Side-chain requirements for a minibinder against a putative 3-methyladenine DNA glycosylase

The site on this target, a putative 3-methyladenine DNA glycosylase from Youngiibacter, poses a mixed chemical problem. Nonpolar side chains from strands, helices and a C-terminal loop lie among lysines and exposed peptide groups. A binder has to cover the greasy surface without leaving the polar groups short of hydrogen-bond partners.

The target sequence, which may be a single domain of the protein, is: MSGLKTLGNDFFERDARTVAIELLGKVIEVRDGDICCSAVITETESYSGFEDKASHAFGGRVTDRNRVMYGKSGIIYVYLVYGMHVLLNIVTGEEGFPAAVLIRSALPKEGIPTMAERRFGKRPEQLTGKQLASLAIGPGNLTKALGITMEDYGFEINGICGQRSISLFDSGFVPEYYSSPRIGVGYAEEWAEVPWRFSIRDGFSKF

The starting design, a 74-residue minibinder that meets the target mainly through helices 1 and 3, is: QKISREELAEIFYILFYLIVEILAKIKNPSDEVIEEILEYFEKIFKQKYKGNSELIKEFIKKIRFRLRLIFPPS

Backbone model:
Amino acid sequence: MSGLKTLGNDFFERDARTVAIELLGKVIEVRDGDICCSAVITETESYSGFEDKASHAFGGRVTDRNRVMYGKSGIIYVYLVYGMHVLLNIVTGEEGFPAAVLIRSALPKEGIPTMAERRFGKRPEQLTGKQLASLAIGPGNLTKALGITMEDYGFEINGICGQRSISLFDSGFVPEYYSSPRIGVGYAEEWAEVPWRFSIRDGFSKF
Amino acid sequence: QKISREELAEIFYILFYLIVEILAKIKNPSDEVIEEILEYFEKIFKQKYKGNSELIKEFIKKIRFRLRLIFPPS
């Protein structure tokens, strides 16, 4: 019965960089009625504070969309990019200090047939090996695979809404990781170079 | 009995998916079960693609790493 433990509020109530690193190796699970998809988080990015030019909250900016960044930790902050990709962020840190972690990639565990259907409209045996390998690689692909949408905005990690939940579990494993500059933040000047993207060492080097 | 790296990679991506699907039905697969599966496939593929022996060894290591992330030791 008891497998994995959920990550409590204390986990998210910490600085974004620490949370981003420690989310590596954790299991994200999306349950919707009888459908369950899960994956091991393999790549994250942190966005923190008023001086981070790559953050939506740079300069103390507050909009209807980014307001949750200033609120309670452990809250889901999703937004659209390029008119089509949903990006999953989890609010971190103290209330009033805007910080969040972007989940960028994961390694599928449960629900691979559902992920294949969502990503490619096909069953897994109809996919190439490369397509299978790509199911949850990249932040837009990850949310599409897991079935995370804009309707998840503002809900709590580990919370239950009807028959739906998005949960984070401790796997008991702490992987080695490395840091790199964040992707897609070239507009952020010197902040484009900070090494706040975190990846599990190896695992995703190509075959 | 040698194929390109790309062809072998395609096979191993599919193999990895199949192993994950099987193991996901086992609540807590043991280290021994995982290693037995990996040793079996390494032997089979080294026999079939003798010219790719080093690459197969490398790819099995990559599968092992991924399986330990999904099914970590208890």

Every structure and outcome here reflects a computed prediction of the interface, and none is a laboratory measurement. Each step mutates the incumbent, meaning the best binder so far, and is compared with it.

Step 1 makes I14D+V20E+R66L, and predicted binding is greatly reduced. In the incumbent, helix 1 places I14 against target G129 and V20 at the fringe of target P108, K109 and I112. On helix 3, R66 lies against target L107 and F207 and hydrogen-bonds to the backbone of G203 and S205. The variant cannot be placed reliably. Leucine cannot make those bonds, and the new acids face partly nonpolar surface, but the effects cannot be separated.

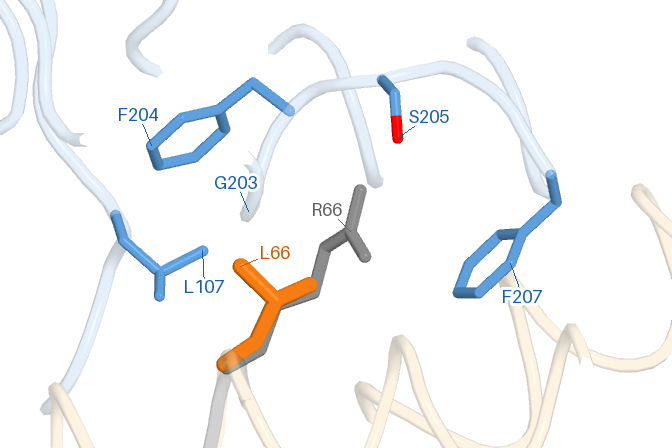
R66L laid onto the incumbent's pose near target L107, G203, S205 and F207, with the old side chain in gray, the new in orange and target residues in blue. These views use one predicted model apiece and draw its polar contacts as dashes; only those that persist from model to model count as bonds in the text.

Step 2, R66T, gives a predicted loss. Threonine touches target L107 and F204 but gives up the contact with F207 and the bonds to G203 and S205. Binder Y13 also loses its bond to the F207 backbone, and new contacts from Y13 and F16 to target F204 do not make up the difference. Arginine's reach and hydrogen-bond donors probably both matter here.

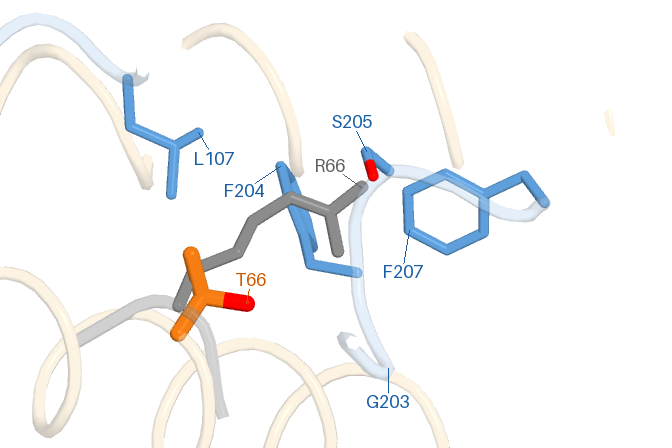
R66T with target L107, G203, F204, S205 and F207.

In step 3, Y13G is expected to hurt. The helix 1 tyrosine rests against target G129, A133 and F207 and hydrogen-bonds to the F207 backbone, whereas glycine only grazes the area. Removing the whole side chain probably leaves a gap, and glycine may also loosen the helix.

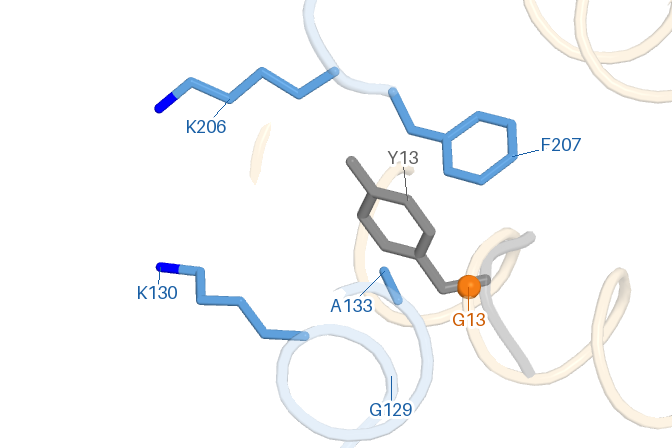
Y13G with target G129, A133 and F207.

With R66E in step 4, predicted affinity is far lower. No trustworthy complex emerges, so the reason must be inferred from arginine's contacts. Glutamate replaces a hydrogen-bond donor with a negatively charged acceptor, a poor partner for the backbone carbonyls that arginine presumably engages in the target's C-terminal loop.

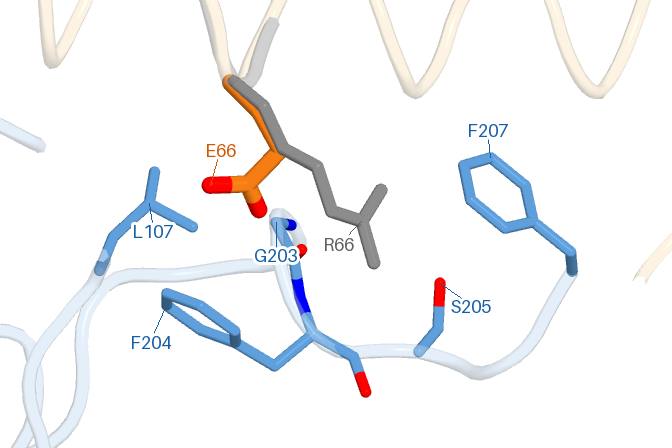
R66E laid onto the incumbent's pose near target L107, G203, S205 and F207.

Step 5 combines R5K+Y13V+K27E, and predicted binding is essentially unchanged. On helix 1, K5 lacks arginine's bond to the backbone of target F207, and V13 keeps contact with G129 and F207 but loses tyrosine's bond. The loop residue E27 only brushes target S2. New contacts from binder Y17 to target P108 and A133, and from binder V20 to target K109, may offset these losses. Tyrosine is evidently replaceable in this combination, but the incumbent stays.

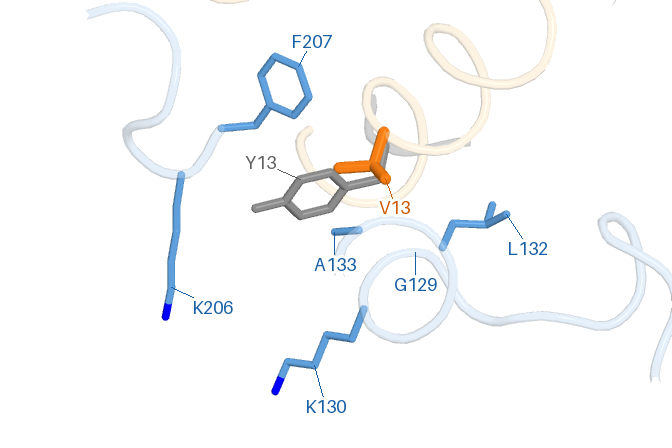
Y13V with target G129, A133 and F207.

Step 6, I14A+R66D+I70F, produces a large predicted loss, and the binder has no well-defined position on the target. Alanine shortens the side chain facing target G129, while phenylalanine adds bulk where helix 3 meets target L107 and K109. Aspartate at position 66 is a plausible cause, given the result with glutamate alone, although this variant does not isolate it.

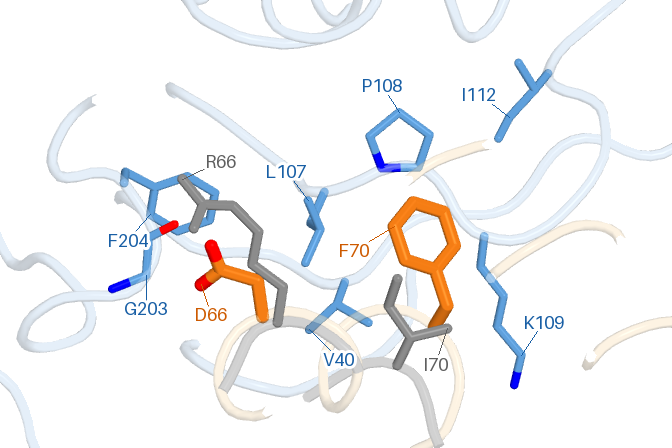
R66D and I70F laid onto the incumbent's pose near target L107, K109, G203 and F204.

A9F+Y13S+K62W, in step 7, leaves predicted affinity about where it was. Serine retains only the contact with target G129. One turn away on helix 1, F9 keeps alanine's contact with target F207 and extends to K130 and A133, perhaps covering surface that tyrosine vacates. On helix 3, W62 still meets F207 but lacks lysine's hydrogen bonds to target S205 and K206. The gains and losses appear to balance, and the mutations are not kept.

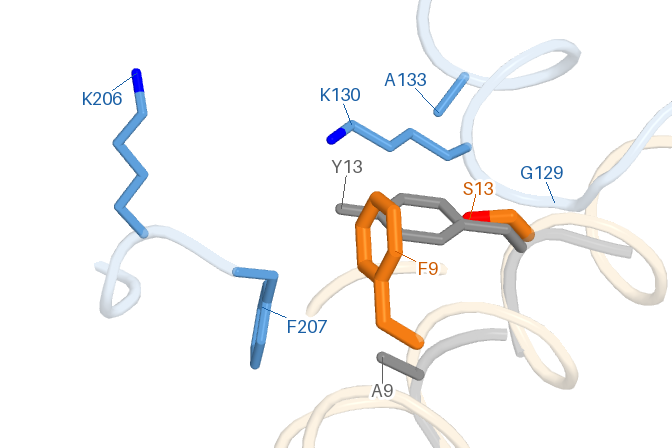
Y13S and A9F with target G129, K130, A133 and F207.

Step 8 introduces F59R, which is expected to reduce affinity. The helix 3 phenylalanine sits against target F207, while arginine finds no lasting partner. Binder F12 also loses touch with F207, and binder K62 loses its bond to target S205. F59 therefore seems to support a nonpolar cradle for the target's terminal ring, a role that suits a flexible, charged side chain poorly.

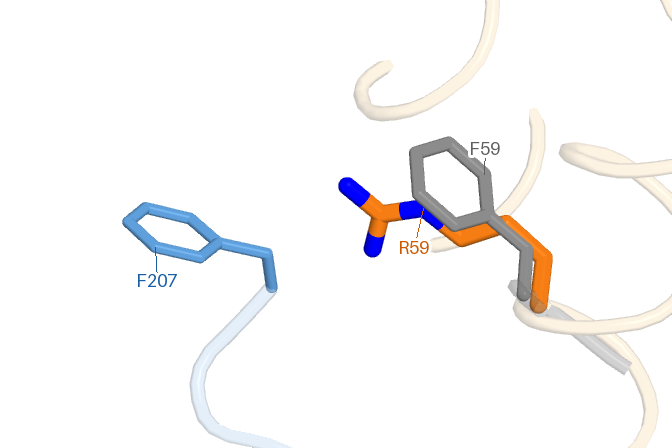
F59R with target F207.

Y17I in step 9 makes no appreciable difference to predicted binding. Tyrosine on helix 1 covers target I112, P124 and L132, and isoleucine keeps I112 and L132. Binder V20 and E21 now meet I112 as well, and V20 also reaches target K109. This patch apparently accepts a smaller hydrophobic residue, though the incumbent retains Y17.

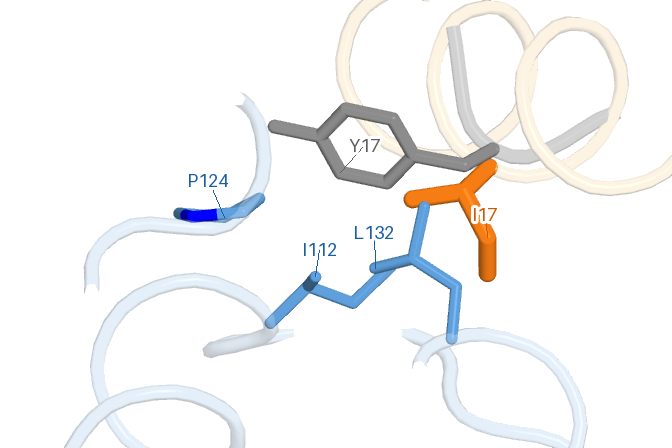
Y17I with target I112, P124 and L132.

In step 10, I70L gives a predicted gain. Near the end of helix 3, leucine preserves the contacts with target L107 and K109, adds V40, and forms a hydrogen bond to K109 through its own backbone. Binder V20 and F71 also settle against K109, although binder E10 loses its bond to target K130 and binder I14 leaves target G129. The two side chains are isomers, so shape is the likely explanation: branching farther from the backbone may seat the helix better on the target's strands. This variant becomes the incumbent.

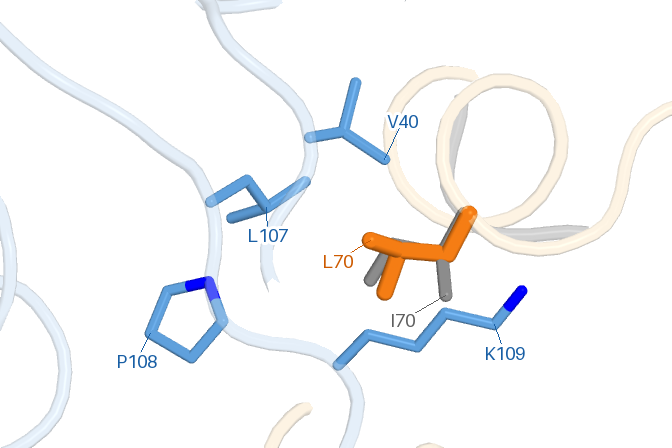
I70L with target V40, L107 and K109.

Step 11 makes E10D, with predicted binding effectively unchanged. Glutamate on helix 1 touches target T128 and bonds to the G129 backbone. The shorter aspartate does both, lies against G129 and restores the bond to the K130 backbone. Binder I14 regains target G129, while binder Y17 trades target P124 for P108 and A133. The added contacts bring no clear benefit, and E10 stays.

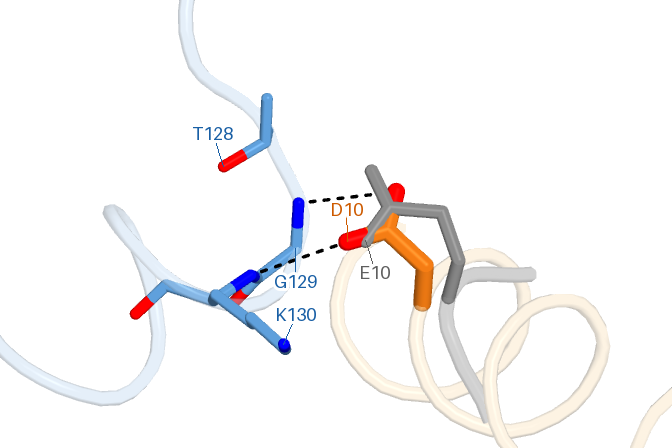
E10D with target T128, G129 and K130.

For F16Y+Y17P+L70K in step 12, predicted affinity is much lower, and the model yields no dependable arrangement. Tyrosine adds a hydroxyl where binder F16 meets target L107. Proline removes the ring covering target I112, P124 and L132 and probably distorts helix 1. Lysine brings a positive charge toward nonpolar V40 and L107 and the like-charged K109 of the target. Any of these could contribute.

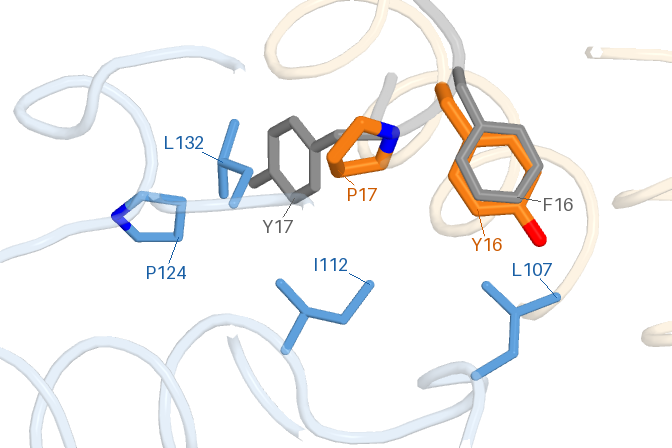
Y17P and F16Y laid onto the incumbent's pose near target L107, I112, P124 and L132.

Step 13, E10L+F12Q+F71V, is expected to hurt severely, and the placement of the binder is again uncertain. Leucine cannot accept glutamate's hydrogen bond from the backbone of target G129. Glutamine replaces a helix 1 ring beside target F207 with a polar group, and valine shrinks the loop residue lying against target K109. The loss cannot be assigned to a single mutation.

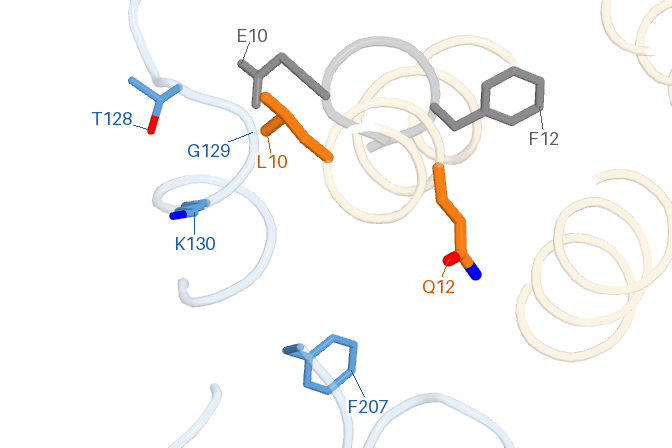
E10L and F12Q with target T128, G129, K130 and F207.

Step 14 applies R66T to the incumbent carrying L70, and the predicted loss is large. Here arginine contacts target L107, F204 and F207 and bonds to the backbone of G203, F204 and S205. Threonine keeps L107 and F204, including the bond to F204, but the binder shifts. Its Y13 loses the bond to target F207, F16 leaves target L107, and Y17 leaves target P124. R66 thus appears to hold the wider interface in register.

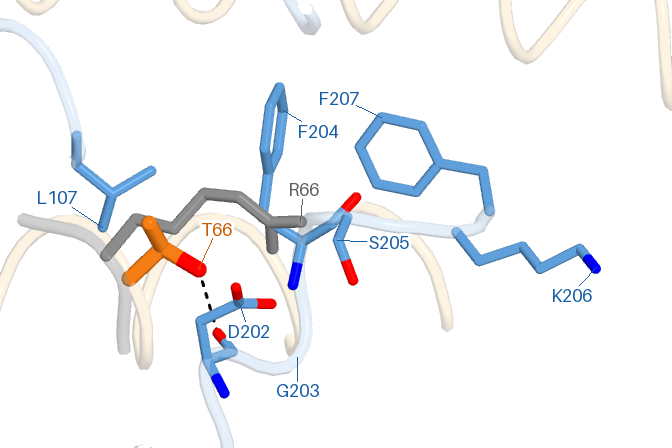
R66T with target L107 and the loop from D202 to F207.

With E10D+A24N+F71W in step 15, predicted binding is improved. Aspartate again bonds to the backbone of target G129 and K130, and binder I14 returns to G129. Farther along helix 1, where alanine only skims target K109, asparagine hydrogen-bonds to its backbone. Tryptophan maintains the loop's contact with K109 using a broader ring. Since E10D alone is neutral, the gain probably involves N24, W71 or the combination. All three mutations pass into the new incumbent.

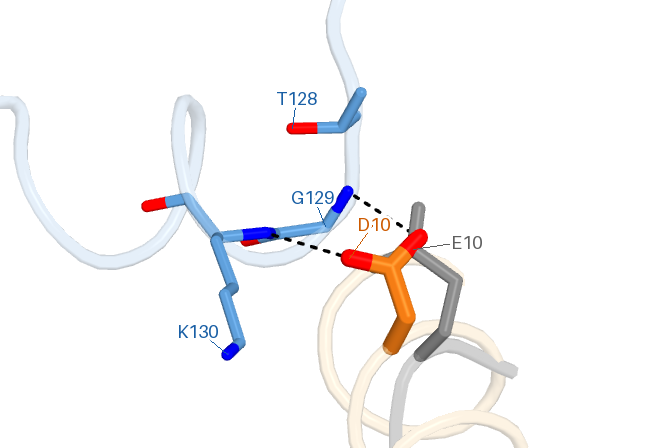
E10D with target T128, G129 and K130.

Step 16, D10L+Y13K+L70M, is expected to reduce affinity sharply. L10 loses the backbone bonds to target G129 and K130 and makes only glancing contact. K13 still meets target G129 and F207 but loses A133 and the bond to F207, while M70 keeps target L107 and K109 but misses V40. Helix 3 also loses some of its hold on target F204 and L107. Leucine at position 10 is shared with the large loss in step 13, which suggests a cause without proving it.

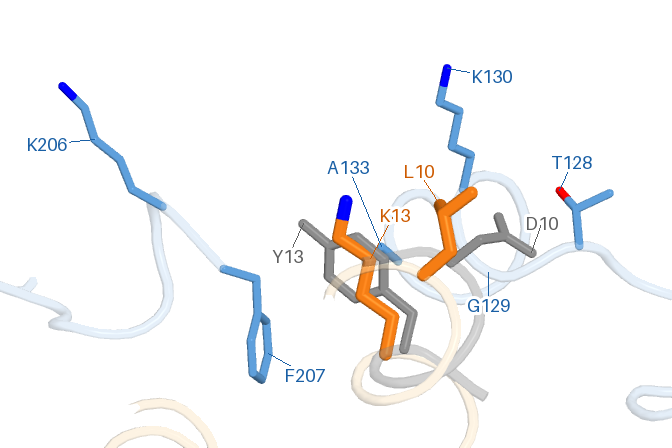
Y13K and D10L with target T128, G129, K130, A133 and F207.

The best design overall comes from step 15 and carries E10D+A24N+I70L+F71W. Its predicted binding is much improved over the start, and its interface is modelled with confidence, including a salt bridge between binder E6 and target K130. Its sequence is: QKISREELADIFYILFYLIVEILNKIKNPSDEVIEEILEYFEKIFKQKYKGNSELIKEFIKKIRFRLRLLWPPS

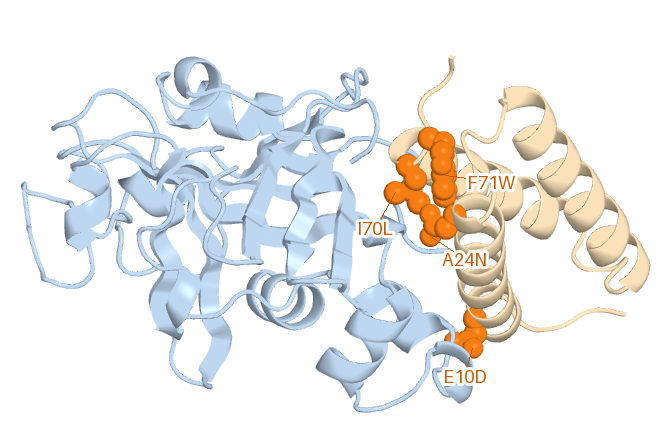
The final complex, with the target in pale blue, the binder in pale orange and side chains that differ from the start as orange spheres.

The predictions favor a binder that anchors the target's C-terminal loop with R66 and surrounds target F207 with nonpolar side chains, notably F59, alongside A9, F12, Y13 and I63. Binder F16, F65 and L69 extend this cover over target L107, F173, I200 and F204. Leucine is preferred at position 70, facing target V40, L107 and K109, and either tyrosine or isoleucine serves at position 17. An acid of either length suits position 10, beside the backbone of target G129 and K130, while N24 and W71 are supported only as part of a combination.

The predictions argue against threonine or an acid at position 66, arginine at 59 and glycine at 13, although valine and serine at 13 are tolerated alongside other mutations. Leucine at 10, proline at 17 and lysine at 70 also warrant caution, but that evidence comes only from variants with several changes.